The target is the SpoVG-like protein from Candidatus Deianiraea vastatrix.

Target sequence: MNDYVTEINIEIVKPQNGLIGFANIVIEGNIYLFGIAIYKKLNAEGYRLLYPKKNGFSLFHPINKETSIAIEEAIFSKLKSVINKSCEGYDRYNSDNNSSL

Starting binder sequence: DEELIKFFDEQLGGINAKRLKELFKEFIKELKKAKSKKEVAKLVEKYTKLMHEAAEEINKEIGYYVVSDSKVEILIDQAQYKLLN

Predicted starting complex, target first:
């Protein structure tokens, strides 16, 4: 789907002050980037990313907005797929119970 | 306050973000005074705009997208989580 981001792994955590999980990604099939934090927006739908940092410096980050947006789109699409898959499982279960009448 | 400033420094302490830090401190101070959800919403709108403008100035000066829109918005949200929680 997004040729720039070629692999995405989402790890969900117990929510804390908006933090809901982490993403690990592969860039163009060649660079593994670990530990991108995923935050849920406080009073709106959607999510934000925070890139890993040490002593006030990002260990890595996109250096332009276009790249930042491309990574966000890929991660959030995968995140929604992970969430929807859980809902489909739940919906399928509930639907089967109702439909088995 | 101290926890929020530590968070700011973890994100931005390695760059010259003096104005952005001053705006964040002002936001914290004003947020503590807020008495209603309506007052909070007005402060969020005001400081979100001011902090995005300060971030754009930093990025222009450095020549890279160092202070992202997401970073500004997360700072705004974190203040609300920690002060209104």

All structures and outcomes here were predicted by a model, and none has been tested experimentally.

## Candidate 1: Tyr65Ser

Tyr65Ser, in the loop before the binder's fourth helix, was disfavored by the calculation. Tyrosine had formed a backbone-to-backbone hydrogen bond with the target's Ile63 and lain against target residues Ile63, Asn64, Lys65 and Ser68. With serine, the model could not place the binder reliably. Serine can make the same backbone bond, so the broad ring was probably what held the loop in place.

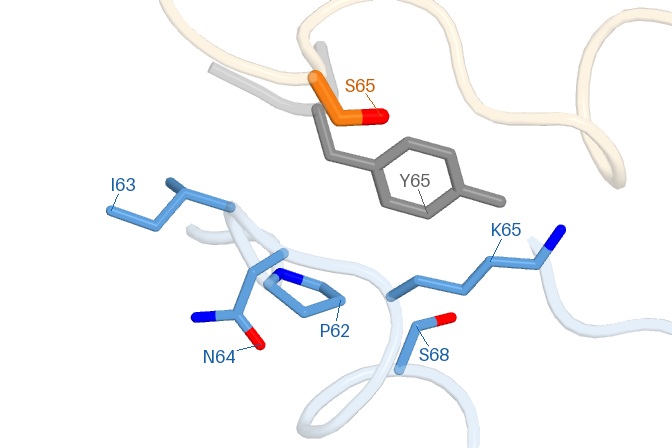
Tyr65Ser near target Ile63, Asn64, Lys65 and Ser68, with the old side chain gray, the new one orange and target residues blue. Here and below, any dashes link polar atoms that lie close in one sampled model; only those that persist from model to model count as bonds in the text.

## Candidate 2: Asn16Asp

The calculation was indifferent to Asn16Asp, and the starting sequence remained the working design. Neither residue at this binder loop position made lasting contact with the target, so the added charge had no evident partner. Nearby, the binder's Gly14 lost its backbone hydrogen bond with target Gly56, at no apparent cost.

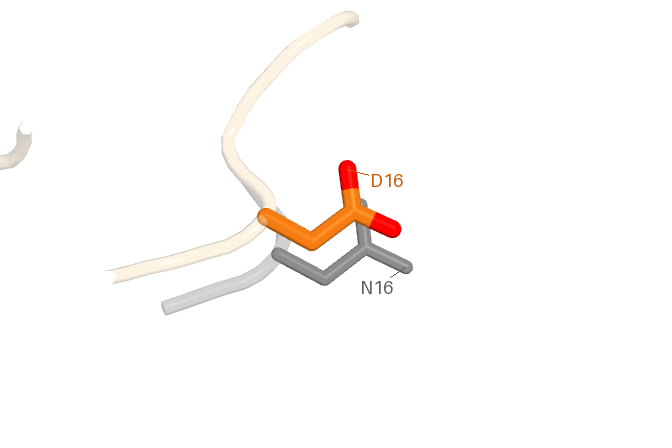
Asn16Asp, with no target residue near enough to be drawn.

## Candidate 3: Leu12Phe and Gly14Ser

Leu12Phe in the binder's first helix, paired with Gly14Ser in the following loop, was neither favored nor disfavored. Phenylalanine, like leucine, only grazed the target's Gly56. Serine kept glycine's backbone bond with Gly56, added a hydrogen bond to that same backbone and rested against target Phe57. There seemed to be room for a small polar side chain, but the pair brought no net gain and was dropped.

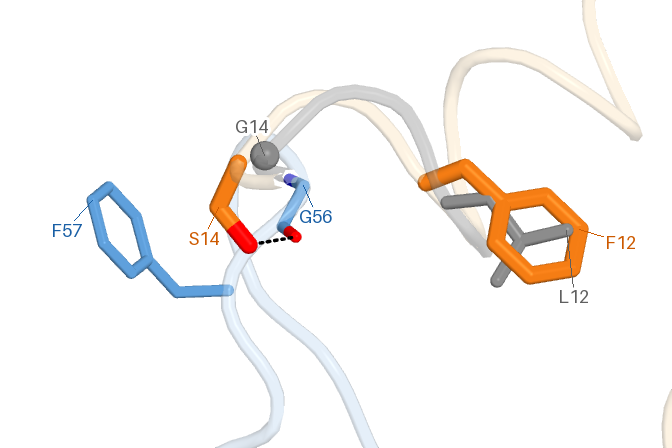
Leu12Phe and Gly14Ser beside target Gly56 and Phe57.

## Candidate 4: Ser70Val

Ser70Val, in the binder's fourth helix, was strongly disfavored. The serine had hydrogen-bonded to the target's Glu72, and the valine design yielded no dependable arrangement of the complex. Valine has no hydroxyl and branches close to the backbone, so either lost polarity or awkward bulk could have been responsible.

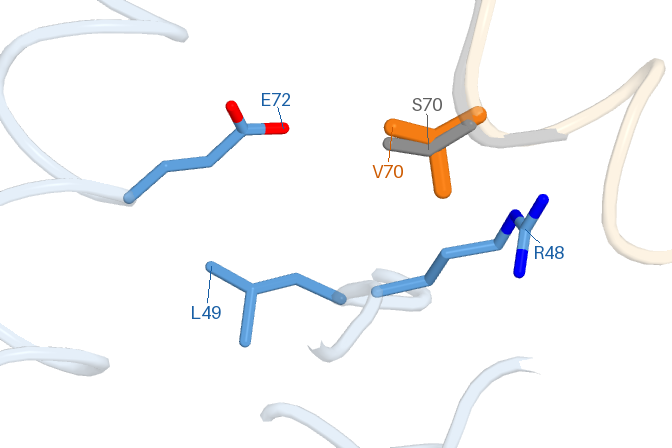
Ser70Val with target Arg48, Leu49 and Glu72.

## Candidate 5: Asp77Thr

Farther along that helix, the calculation strongly disfavored Asp77Thr. Aspartate had formed a salt bridge with the target's Arg48, hydrogen-bonded to the backbone of target Leu42 and nestled against that leucine. With threonine, the binder's placement became uncertain. A carboxylate can pair with arginine while accepting a backbone hydrogen bond, and a neutral hydroxyl presumably could not fill both roles.

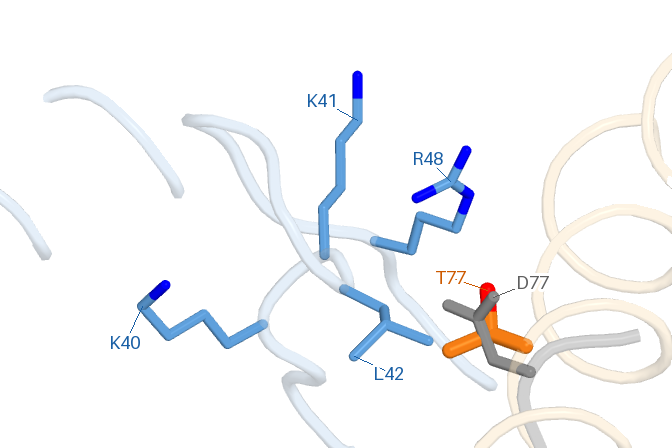
Asp77Thr next to target Leu42 and Arg48.

## Candidate 6: Lys71Asp

Lys71Asp, also in the fourth helix, was favored and became the working design. Lysine had leaned on the target's Leu50, whereas aspartate formed a salt bridge with target Lys53. Replacing a positive charge with a negative one near that lysine likely explained the gain. It came even though the binder's Gln11 lost its packing on Lys53 and its Ser70 lost the bond to target Glu72, which suggested that this bond alone did not account for the Ser70Val result.

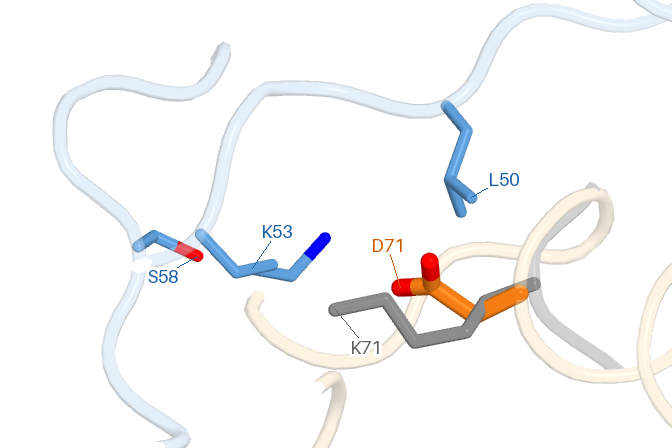
Lys71Asp among target Leu50, Lys53 and Ser58.

## Candidate 7: Tyr64Phe and Gln80His

Together, Tyr64Phe in the binder's loop and Gln80His in its fourth helix were disfavored. Phenylalanine kept tyrosine's contact with target Ile63 and also reached target His61, to which the binder's Tyr65 gained a backbone hydrogen bond. The new histidine stayed against target Leu42, as glutamine had, and hydrogen-bonded to target Asn43. These added contacts did not explain the decline, and neither change could be singled out.

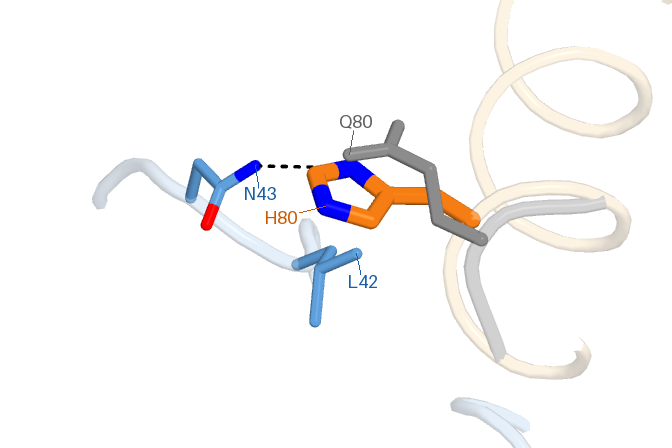
Gln80His beside target Leu42 and Asn43.

## Candidate 8: Ile74Leu

The calculation strongly disfavored Ile74Leu. From the binder's fourth helix, isoleucine had fitted against Tyr39, Arg48 and Leu50 on the target's strands, and leucine kept Tyr39 and Leu50 but lost Arg48. Although the binder's Gln11 regained contact with target Lys53, its Asp71 lost the salt bridge there, its Tyr65 stopped packing on target Ile63, and its Gln78 lost a hydrogen bond to the backbone of target Asn17. Such scattered losses suggested that moving a single methyl branch had altered how the whole helix sat.

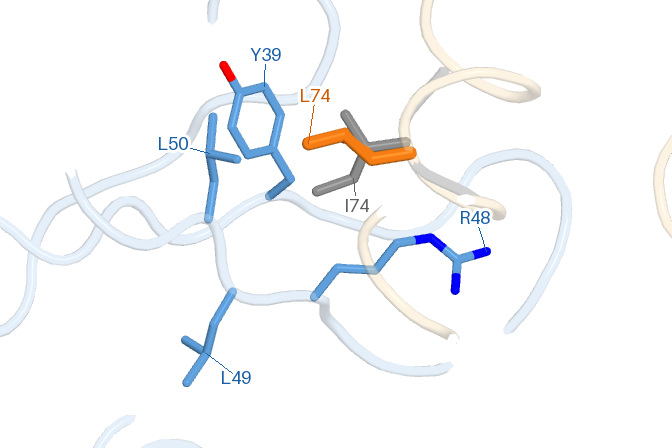
Ile74Leu against target Tyr39, Arg48 and Leu50.

## Candidate 9: Leu12His and Tyr64His

Combining Leu12His in the first helix with Tyr64His in the loop was favored, and both changes entered the working design. The binder's His12 merely brushed target Gly56, as leucine had. Its His64 kept tyrosine's packing on target Ile63 and added a hydrogen bond to target His61, while the bond from binder Ser70 to target Glu72 returned. The compact, polar ring at position 64 was the more plausible contributor, though this pair could not establish that.

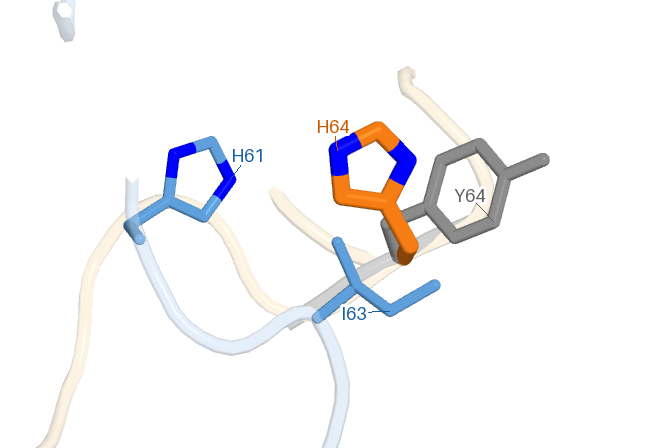
Tyr64His with target His61 and Ile63.

## Candidate 10: Val66Leu

Val66Leu, in the same binder loop, was favored by the calculation and carried forward. Valine had scarcely reached the target's His61, but the longer leucine packed against it, and the binder's His64 now did so too. The extra nonpolar reach probably helped the loop close around the target's histidine ring.

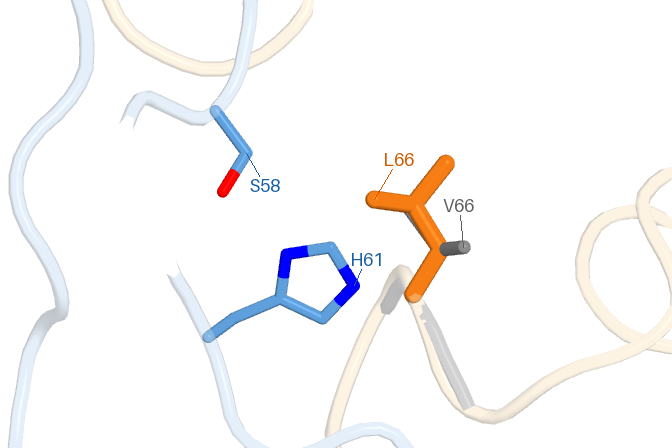
Val66Leu near target Ser58 and His61.

## Candidate 11: His64Asp

His64Asp made little difference to the calculation and was not kept. Aspartate preserved the loop's hydrogen bond to target His61 and its packing on His61 and Ile63, suggesting that a polar partner mattered more than a ring. The binder's Leu66 slipped off His61, and its Ser70 bonded to the backbone of target Leu49 instead of to Glu72.

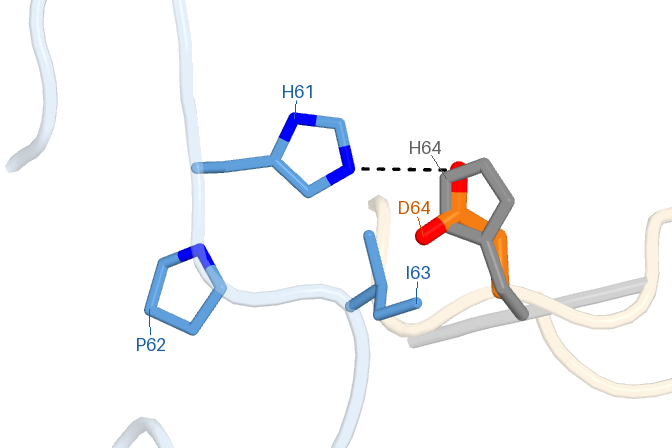
His64Asp alongside target His61, Pro62 and Ile63.

## Candidate 12: Glu10Asp

Glu10Asp, in the binder's first helix, came out about level with the working design and was set aside. Both residues hydrogen-bonded to the target's Gly56 backbone to backbone, so shortening the side chain while keeping its charge presumably cost nothing the interface used.

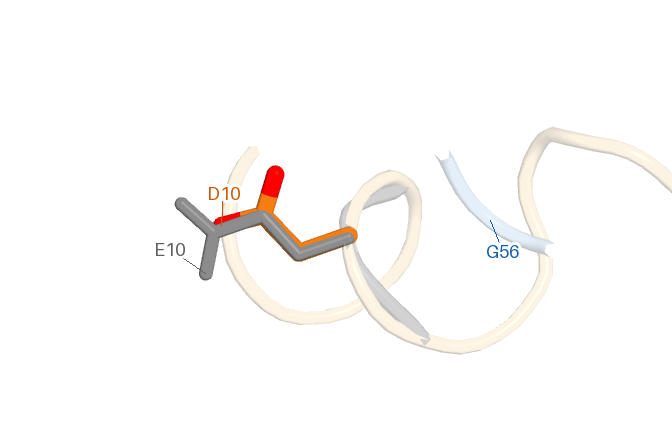
Glu10Asp beside target Gly56.

## Candidate 13: Tyr81Leu

The calculation showed no real preference over Tyr81Leu, near the end of the fourth helix, so tyrosine stayed. The ring had covered the target's Asn17, Gly18 and Leu42, and leucine retained Asn17 and Leu42. The binder's Ser70 again switched from target Glu72 to the Leu49 backbone. A sizable nonpolar side chain seemed sufficient at position 81.

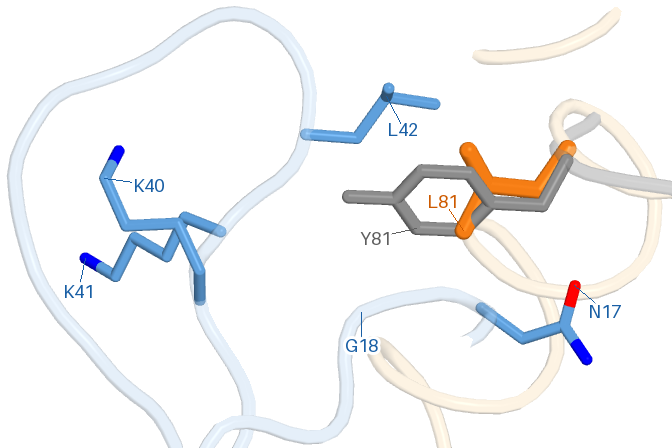
Tyr81Leu near target Asn17, Gly18 and Leu42.

## Candidate 14: Tyr65Lys

Tyr65Lys, back in the binder's loop, was disfavored. Lysine only skimmed the target's His61, Pro62 and Ile63, giving up tyrosine's backbone bond and broad packing. The binder's Asp69 also lost its salt bridge with target Lys65, and its Leu66 and Ser70 let go of target His61 and Glu72, respectively. With both a short and a long replacement disfavored, the flat aromatic surface appeared to support this whole stretch.

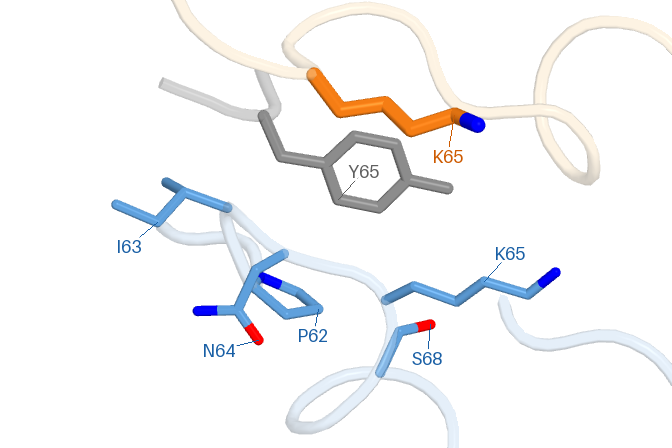
Tyr65Lys with target Pro62, Ile63, Asn64, Lys65 and Ser68.

## Candidate 15: Phe7Tyr and Gly14Leu

Phe7Tyr in the first helix and Gly14Leu in the following loop were strongly disfavored as a pair. Phenylalanine had lightly touched target Tyr39 and Leu50, and glycine had bonded to the backbone of target Gly56, but neither replacement held a stable contact. The binder's Glu10 lost Gly56 too, and its Gln11 left target Leu50 and Lys53, while its Asn16 met target Phe57. The first helix seemed to have been displaced, whether by the new hydroxyl, the bulky leucine or both.

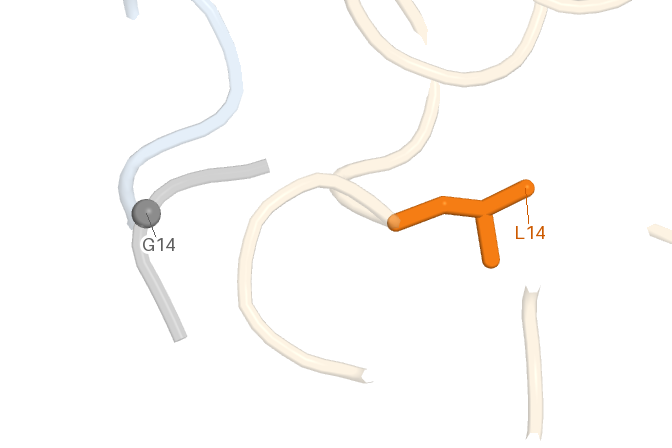
Gly14Leu, with the old binder overlaid on the new pose and no target residue close enough to be drawn.

## Candidate 16: His64Tyr and Asp77Asn

The calculation strongly disfavored His64Tyr in the loop combined with Asp77Asn in the fourth helix. Tyrosine kept target Ile63 but lost both the hydrogen bond and the packing with target His61. Asparagine still lay against target Leu42, but without aspartate's bond to its backbone or the salt bridge to target Arg48. Polar contacts vanished at both sites, so the blame could not be divided.

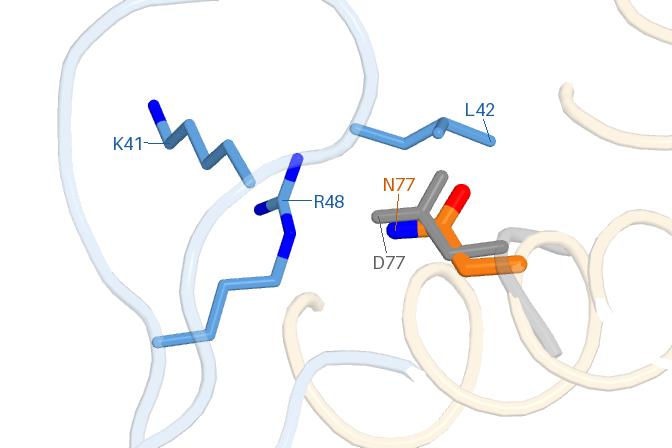
Asp77Asn next to target Lys41, Leu42 and Arg48.

## Candidate 17: Asp77Asn and Tyr81Val

Asp77Asn with Tyr81Val, a turn apart on the fourth helix, was disfavored. Asparagine again retained only the packing on target Leu42, and the short valine reached target Asn17 but lost Gly18 and Leu42. The binder's Ser70 gained contact with target Arg48. Either change might have hurt, though every design lacking Asp77 had been disfavored, consistent with a need for its charge.

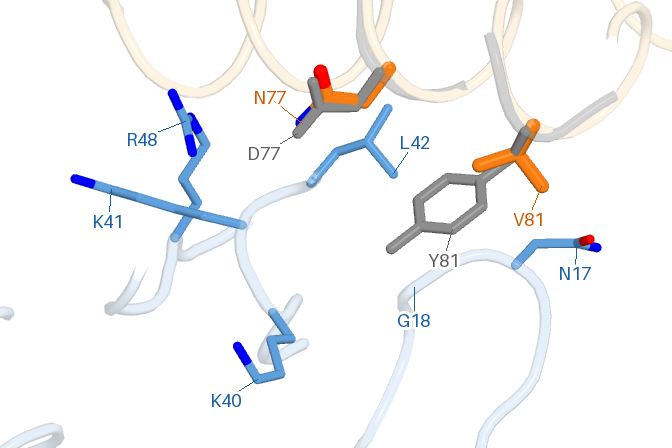
Asp77Asn and Tyr81Val with target Asn17, Gly18, Leu42 and Arg48.

## Candidate 18: His64Leu

His64Leu was disfavored by the calculation. In the binder's loop, leucine packed on target Ile63 but no longer bonded to or packed on target His61, and the binder's Ser70 traded target Glu72 for the Leu49 backbone. Since aspartate had kept His61 and held level, while the leucine, tyrosine and phenylalanine designs all lacked the bond from this position and fared less well, hydrogen bonding to His61 was probably what mattered here.

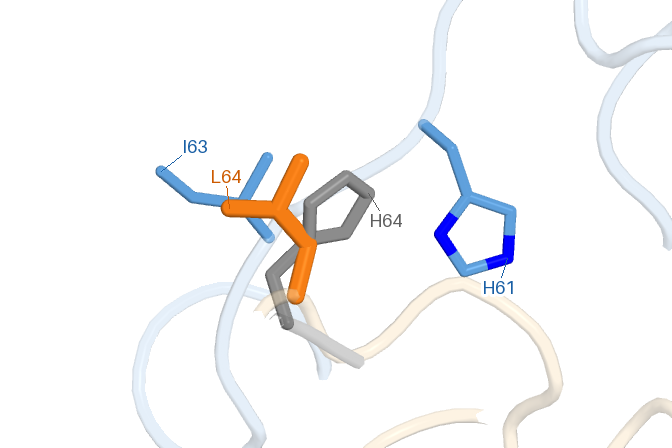
His64Leu beside target His61 and Ile63.

## What the predictions favored

The best design was candidate 10, which carried Leu12His, Tyr64His, Val66Leu and Lys71Asp. It had a confidently modelled interface and was strongly favored over the start.

Final binder sequence: DEELIKFFDEQHGGINAKRLKELFKEFIKELKKAKSKKEVAKLVEKYTKLMHEAAEEINKEIGHYLVSDSDVEILIDQAQYKLLN

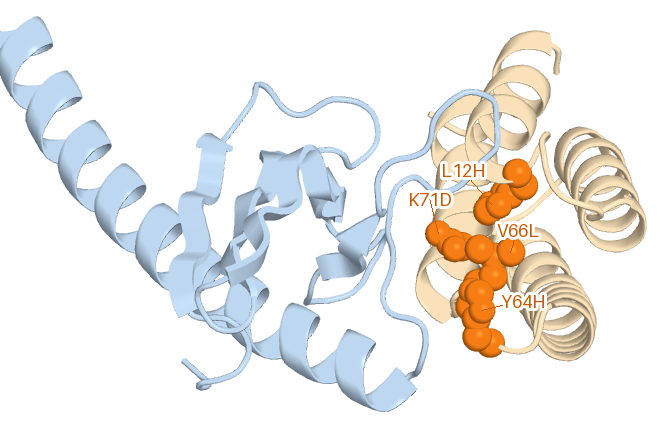
The final complex, with the target pale blue, the binder pale orange and the side chains that differ from the start as orange spheres.

The predictions favored a fourth helix that met the target's positive charges with acids: Asp69 for target Lys65, Asp71 for Lys53, and Glu73 and Asp77 for Arg48. Among these, the binder's Ile74 supplied a closely fitted nonpolar contact with target Tyr39, Arg48 and Leu50. Binder position 70 suited a small, polar serine, and position 81 accepted tyrosine or leucine against target Leu42.

In the preceding binder loop, they favored histidine or aspartate at 64 to hydrogen-bond with target His61, leucine at 66 to pack on it, and tyrosine at 65 to cover the target's Ile63 to Lys65 and Ser68. Binder positions 10 and 14 held target Gly56 through their backbones, with Gln11 against target Leu50 and Lys53, while positions 12 and 16 appeared tolerant.

The changes to avoid, on these predictions, were neutralizing Asp77, swapping Ile74 for leucine, replacing Tyr65 with serine or lysine, placing valine at 70 or a nonpolar side chain at 64, and combining tyrosine at 7 with leucine at 14.